# Mutating a minibinder against a LytTR family protein

The target is the LytTR family transcriptional regulator DNA-binding domain-containing protein from *Brochothrix thermosphacta*.

Target sequence: MVLTNQSQSIGYQIKDILYLTTSSGMKNTLLITTTYGEFFIDGKITQIKKKFELDGFYIGLKSYIINLSAIKSINHSIGFVYFQNDTILELNTPSARKLLNHFKNRGGV

Starting binder sequence: SSEDEEEIVEIAYIIALMIAEDALEDELRGRSEEERRRLRELAERIARRKVPKAVRLLRARRRRRARQ

This is the structural model for those sequences.
């Protein structure tokens, strides 16, 4: 059976995004990492940050938009963010600290 | 897999649409509802052009990984 209207955006289909970042070495290019894999698209991160503000993503870092609900754990001393699917994002120590502080306050219940 | 690629295409379109709508936001100020509808349709066309490039890059990267 073919479902003709599966494009209806329940949760805007972004729940499967782990994080987005600026692409090192490629001007105006974003790397989007998802549970299905990763892809590049032309664009600036500032063009889309506020679209993620109310969807459980952390937008407090200059070069990243990170899905808080997809994070399993954070080891801020080495800057590693572990996602539920075992993907690892490496951040610099100050950025990992900021993320950790926000992550703990969000899920502190 | 081709199922994963289909999911990526859908996500890529959503991101491309966000980018296109942002680029057109200043143009939307002070416009009639009909003009806003036309600008949204333009944003959708822009987004659809971005997706094929993203898919080509994805496929090229997968081919390089698969030869390992």
């Amino acid at each position: 059976m073919v479902l003709t209207n599966q494009s209806q955006s329940i949760g805007y289909q972004i729940k499967d995004i782990l994080y987005l970042t600026t692409s090192s070495g490629m001007k105006n290019t974003l790397l989007i990492t998802t549970t299905y894999g990763e892809f590049f698209i032309d664009g600036k991160i500032t063009q889309i940050k506020k679209k993620f503000e109310l969807d459980g993503f952390y937008i407090g870092l200059k070069s990243y938009i990170i899905n808080l609900s997809a994070i399993k754990s954070i080891n801020h001393s080495i800057g590693f963010v572990y996602f539920q699917n075992d993907t690892i994002l490496e951040l610099n120590t100050p950025s990992a600290r900021k993320l950790l502080n926000h992550f703990k306050n969000r899920g502190g219940v | 897999s081709s199922e994963d690629e289909e999911e990526i295409v859908e996500i890529a379109y959503i991101i491309a649409l966000m980018i296109a709508e942002d680029a057109l936001e200043d143009e939307l100020r002070g416009r009639s509802e009909e003009e806003r509808r036309r600008l949204r349709e333009l944003a959708e066309r822009i987004a659809r052009r971005k997706v094929p490039k993203a898919v080509r890059l994805l496929r090229a990267r997968r081919r390089r990984r698969a030869r390992q």

All structures here are computer models, and every effect on binding is predicted from them rather than measured.

## I to W at position 15

Q: Does the binder lose affinity with I to W at position 15?

A: Yes, a large loss is predicted. I15, in the binder's first helix, rests against the target's F52, whereas the mutant cannot be placed reliably on the target. Tryptophan's double ring is probably too bulky for this hydrophobic spot, and I15 stays.

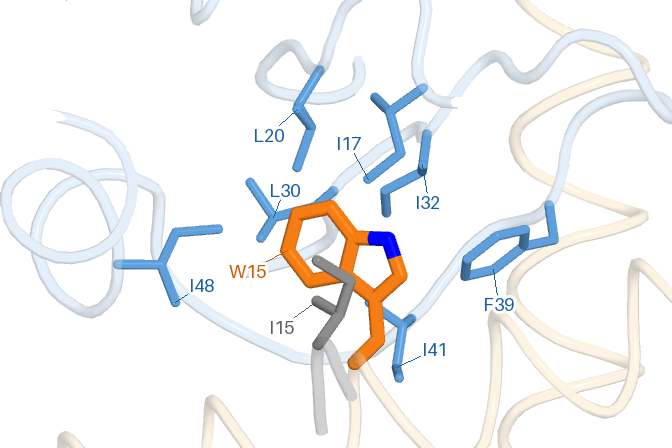
I to W at position 15, overlaid on the earlier pose, with the old side chain gray, the new one orange and target residues including L20, I41 and I48 blue. Throughout, dashed lines are the polar contacts of just the one model drawn; only those that persist from model to model count as bonds in the text.

## E to Y at position 10

Q: Could E to Y at position 10 cost the binder some grip?

A: No, the predicted grip stays about as before. On the first helix, E10 only grazes the target's Q13, while tyrosine lies against it. The binder's E7 also ends up near the target's D16, and these like charges may offset any benefit. E10 stays.

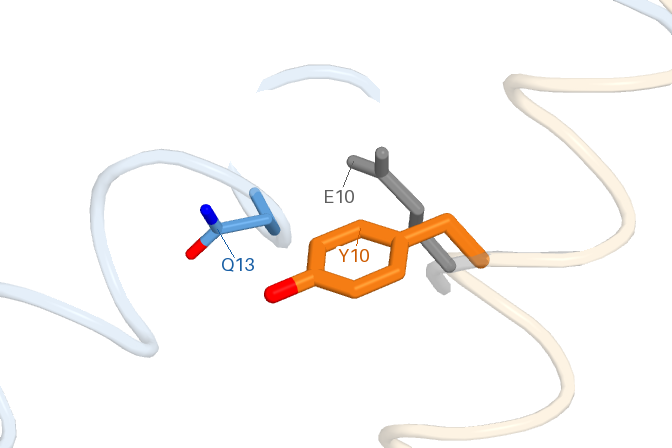
E to Y at position 10, beside the target's Q13.

## L to R at position 57

Q: How does L to R at position 57 compare with the best design so far?

A: It probably outperforms it, and is carried forward. L57, in the second helix, hardly reaches the target's F40, but arginine forms a salt bridge with the target's D42. The binder's A54 also replaces its K50 against the target's I41. A longer, more flexible side chain may reach this target strand more easily.

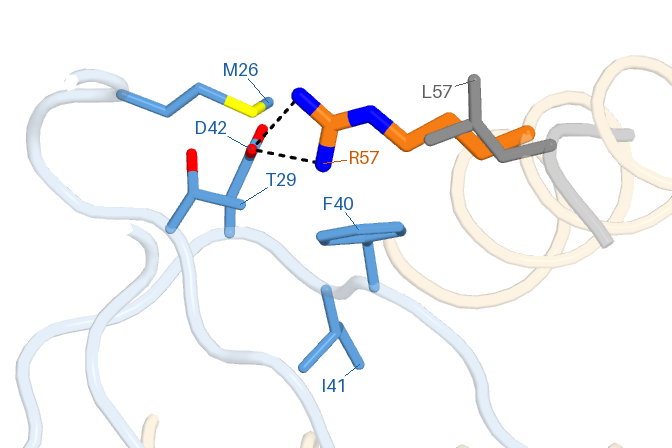
L to R at position 57, with the target's F40, I41 and D42.

## I to W at position 8

Q: What's the call on I to W at position 8: keep, cut or indifferent?

A: Cut; predicted binding worsens sharply. From the first helix, I8 nestles against the target's loop residues Y36 and G37 and the nearby F39. With tryptophan, no convincing bound arrangement emerges, which suggests there is little room for a large ring.

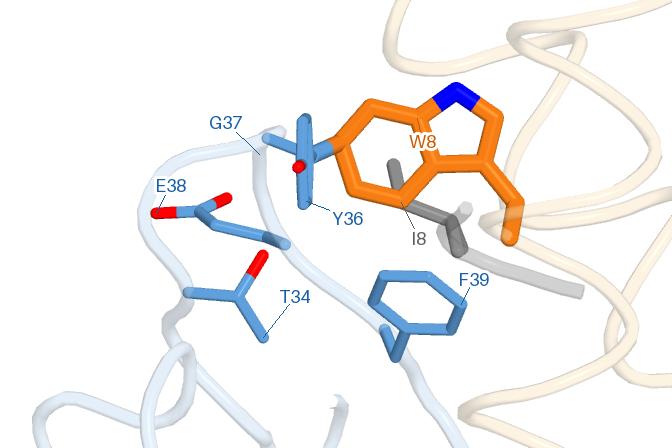
I to W at position 8, with the target's Y36, G37 and F39.

## M to I at position 18

Q: Is M to I at position 18 an upgrade?

A: No, it is predicted to be more of a sidegrade. On the first helix, M18 touches the target's V2, I48, K51 and F52. Isoleucine keeps I48 and K51 and trades the others for the target's I10, while the binder's I19 picks up the target's Q47 and I48. One hydrophobic arrangement seems as good as the other, so M18 stays.

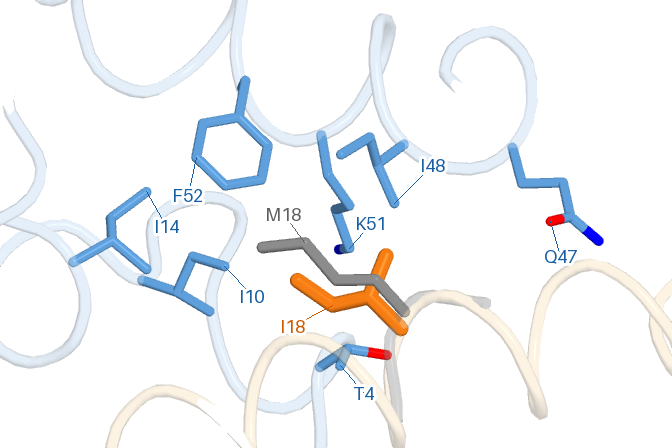
M to I at position 18, with the target's I10, I48, K51 and F52.

## I to T at position 11

Q: Is I to T at position 11 affinity-enhancing, affinity-reducing or neutral?

A: It is predicted to be strongly affinity-reducing. I11 extends from the first helix into a patch formed by the target's I17, T34, Y36 and F39, and the mutant has no dependable binding pose. Smaller, polar threonine probably covers this largely nonpolar surface poorly. I11 stays.

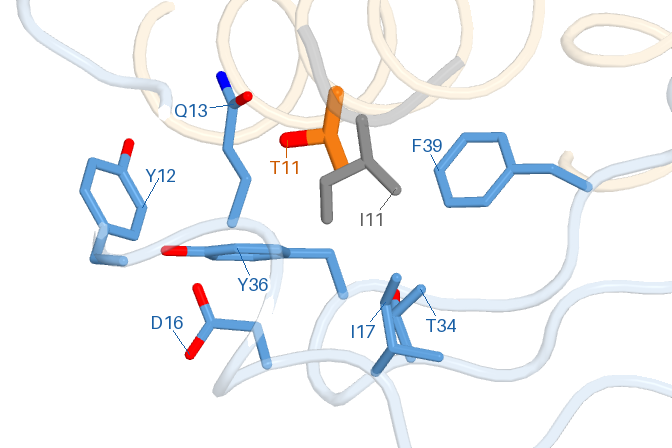
I to T at position 11, with the target's I17, T34, Y36 and F39.

## R to A at position 67

Q: Does the mutant with R to A at position 67 lose affinity?

A: No, predicted affinity is preserved. At the far end of the second helix, neither residue makes lasting contact with the target, which likely explains why removing the charge matters little. R67 stays.

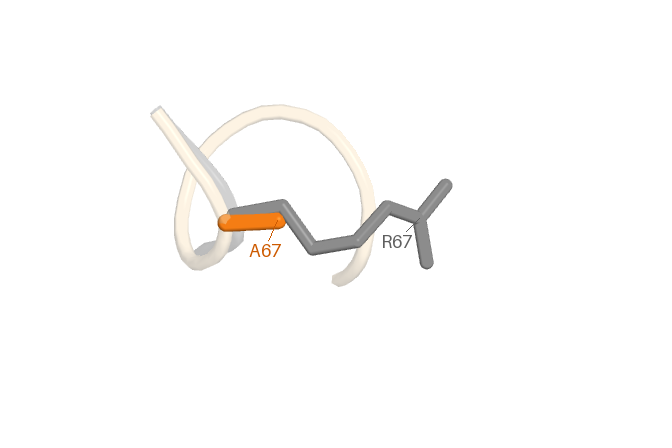
R to A at position 67, with no target residue near enough to show.

## L to I at position 58

Q: Could L to I at position 58 loosen the binder's grip?

A: Yes, the predicted grip loosens greatly. L58, on the second helix, merely brushes the target's E38, yet the mutant yields no trustworthy complex. That faint contact doesn't explain the result. Isoleucine branches closer to the backbone and might disturb the helix or its packing within the binder. L58 stays.

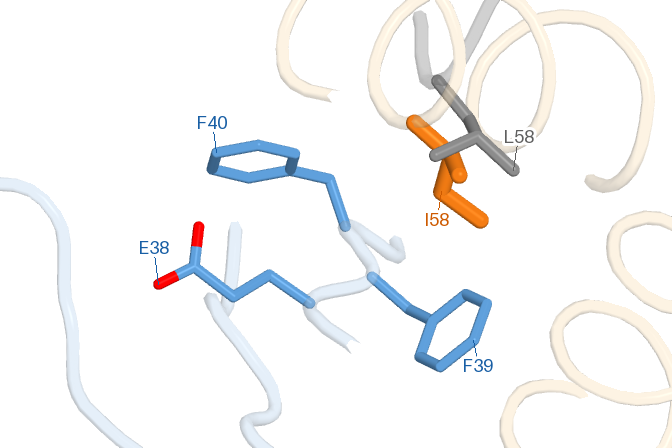
L to I at position 58, with the target's E38, F39 and F40.

## P to R at position 52

Q: How does P to R at position 52 measure up to the best design so far?

A: It probably outperforms it, and R52 joins R57 in the design. Neither proline nor arginine holds a contact with the target here. Elsewhere, the binder's I19 meets the target's G43, and its K50 regains the target's I41 and hydrogen-bonds to the D42 backbone, while its R61 stops packing against the target's E38. Proline cannot donate a backbone hydrogen bond, so replacing it may let the second helix sit better.

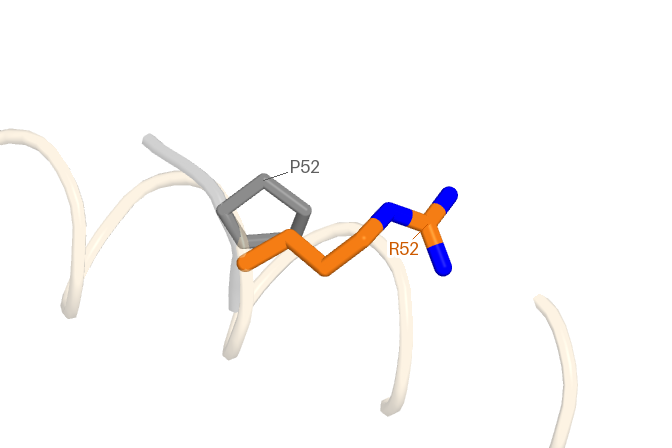
P to R at position 52, with no target residue close enough to draw.

## I to F at position 15

Q: Keep, cut or indifferent on I to F at position 15?

A: Cut; predicted binding worsens. Phenylalanine retains isoleucine's contact with the target's F52 and also reaches its L20, L30, I32, I41 and I48. However, the binder's M18, I19 and K50 lose their respective links to the target's I48, G43 and D42 backbone. As with tryptophan, bulk is the likely problem: the ring seems to fill the pocket at its neighbors' expense.

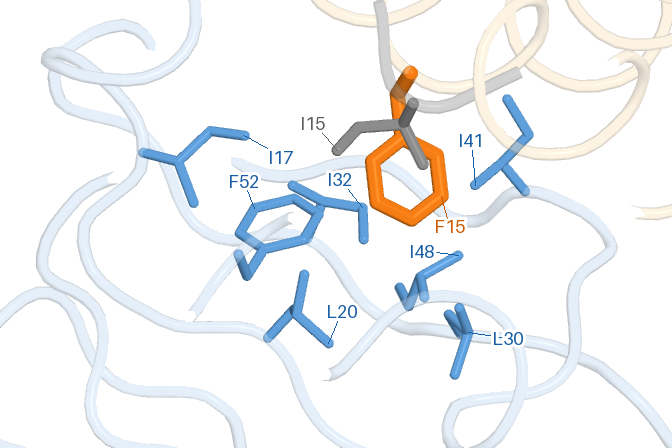
I to F at position 15, with the target's L20, L30, I32, I41, I48 and F52.

## A to W at position 12

Q: Is A to W at position 12 an upgrade?

A: No, it is a large predicted downgrade. A12, on the first helix, sits against the target's F39. Tryptophan adds the target's I41, but the binder shifts. Its I15 and I19 move onto I41, I19 leaves the target's G43, and the binder's K50 loses both I41 and its hydrogen bond to the target's D42. Alanine's small size probably lets the helix lie close, and it stays.

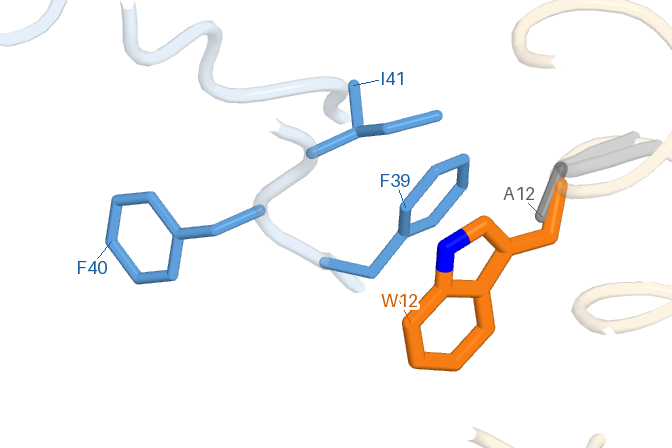
A to W at position 12, with the target's F39, F40 and I41.

## I to G at position 8

Q: Does I to G at position 8 count as affinity-enhancing, affinity-reducing or neutral?

A: Affinity-reducing, by prediction. Glycine only skims the target's Y36 and F39, where isoleucine packs, and the binder's I11 loses F39 too. New contacts from the binder's I15 to the target's L20 and I32, and from its R57 to the target's F40 backbone, apparently don't compensate. With tryptophan also faring badly, a midsized side chain seems to fit best. I8 stays.

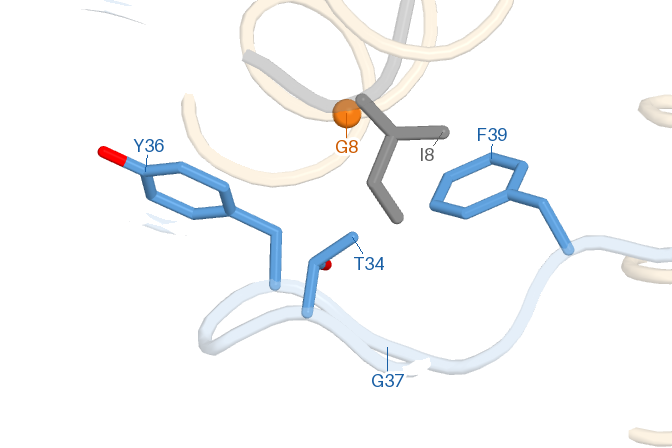
I to G at position 8, with the target's Y36, G37 and F39.

## R to M at position 57

Q: Does the binder lose affinity with R to M at position 57?

A: No, affinity is expected to hold. Methionine gives up the salt bridge to the target's D42 and leans on its F40 instead. Positive charge therefore looks optional: a long, flexible side chain can apparently use either partner, whereas branched leucine engages neither well. R57 stays.

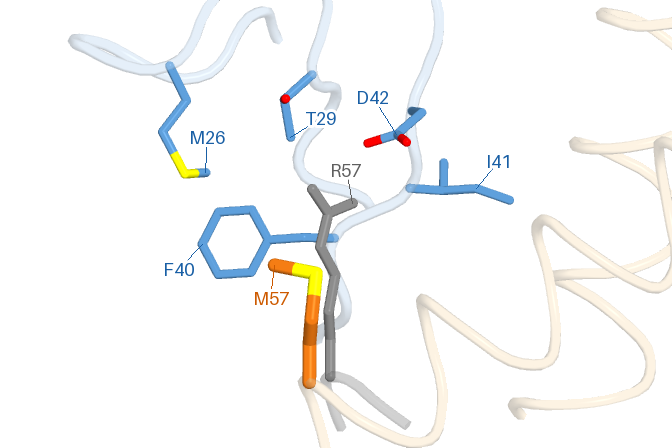
R to M at position 57, with the target's F40, I41 and D42.

## E to R at position 10

Q: Could E to R at position 10 weaken the grip?

A: No, the modelled grip is about the same. In the best design so far, E10 has no persistent target partner, and arginine finds none either, so the reversed charge probably has little to act on. E10 stays.

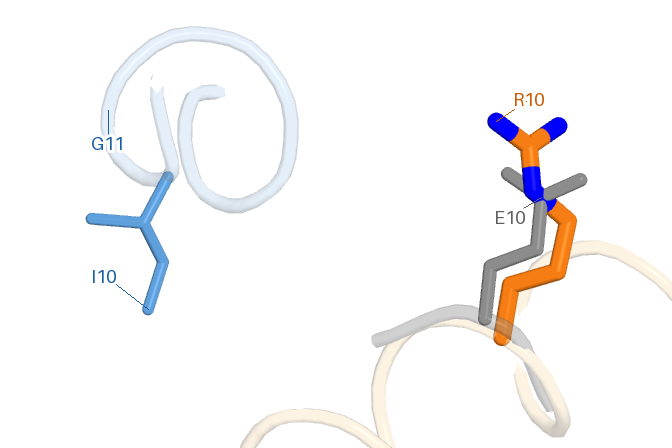
E to R at position 10, with the target's I10 and G11.

## E to K at position 44

Q: How does E to K at position 44 fare against the best design so far?

A: It probably matches it. Neither side chain consistently touches the target from this second-helix site, so either charge seems acceptable. E44 stays.

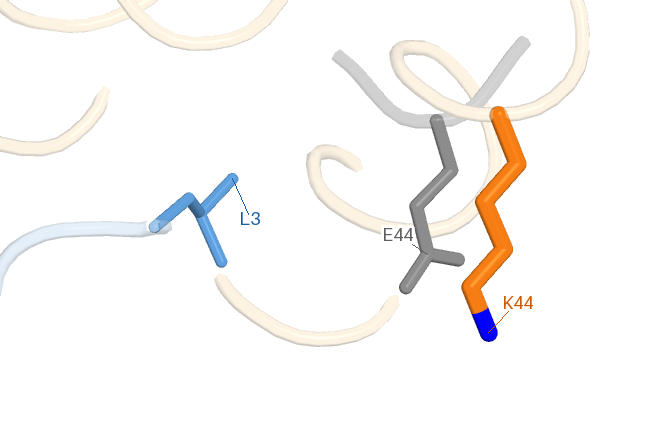
E to K at position 44, with the target's L3.

## D to N at position 22

Q: What's the call on D to N at position 22: keep, cut or indifferent?

A: Indifferent; predicted binding is flat. These similarly shaped residues both lie against the target's Q47 from the first helix, suggesting that the contact needs no charge. D22 stays.

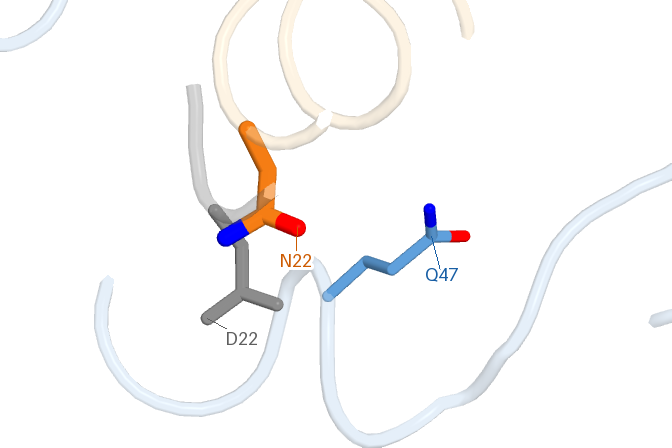
D to N at position 22, beside the target's Q47.

## E to W at position 10

Q: Is E to W at position 10 an upgrade?

A: No, it is a predicted downgrade. Unlike glutamate, tryptophan both packs against the target's Q13 and hydrogen-bonds to it, so the contacts don't account for the loss. Since tyrosine and arginine are tolerated, the cost may be specific to this larger ring system at the interface's edge. E10 stays.

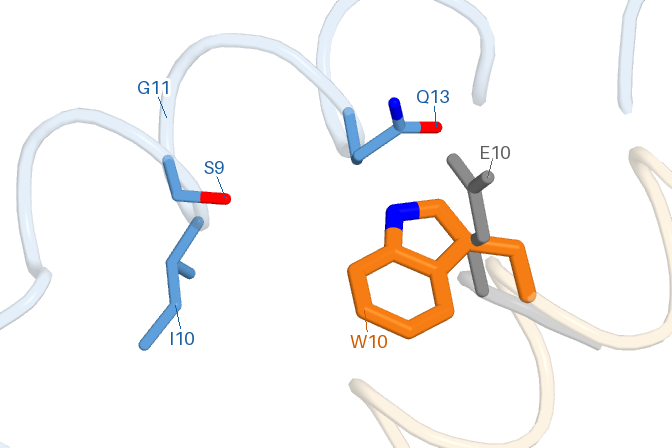
E to W at position 10, with the target's S9, I10, G11 and Q13.

## The final design

The best design overall combines L to R at position 57 with P to R at position 52. It has a confidently modelled interface and is predicted to bind far better than the starting binder.

Final binder sequence: SSEDEEEIVEIAYIIALMIAEDALEDELRGRSEEERRRLRELAERIARRKVRKAVRRLRARRRRRARQ

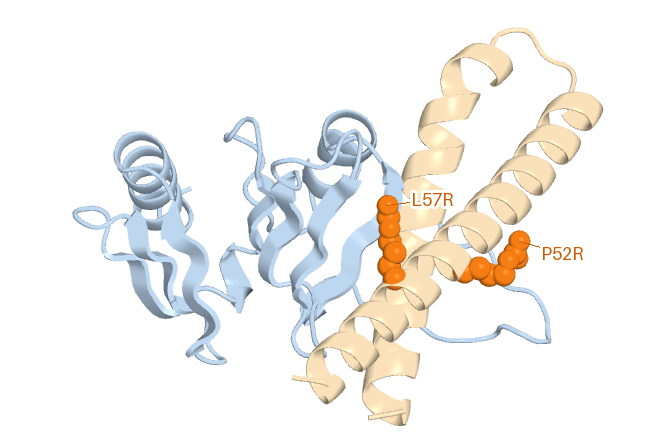
The final complex, with the target pale blue, the binder pale orange and the binder's R52 and R57 as orange spheres.

## What this target wants from a binder

The predictions favor a first helix with a closely fitted hydrophobic face. That means isoleucine at binder positions 8 and 11 against the target's Y36 and F39, a small alanine at 12 against F39, and isoleucine at 15 against the target's F52. Position 18 accepts methionine or isoleucine, and 22 accepts aspartate or asparagine.

On the second helix, they favor the binder's K50, K53, A54, R57 and R61 lining the target strand from F40 to D42. Position 57 does best with a long, flexible side chain: arginine to pair with D42, or methionine to cover F40. At 52, arginine is preferred to proline, probably because it supports the helix.

The predictions argue against large rings at 8, 12 and 15, glycine at 8, threonine at 11, tryptophan at 10 and isoleucine at 58. The charge changes tried at 10, 22, 44 and 67 make little difference. Added contacts alone do not ensure better predicted binding, particularly when they displace existing ones.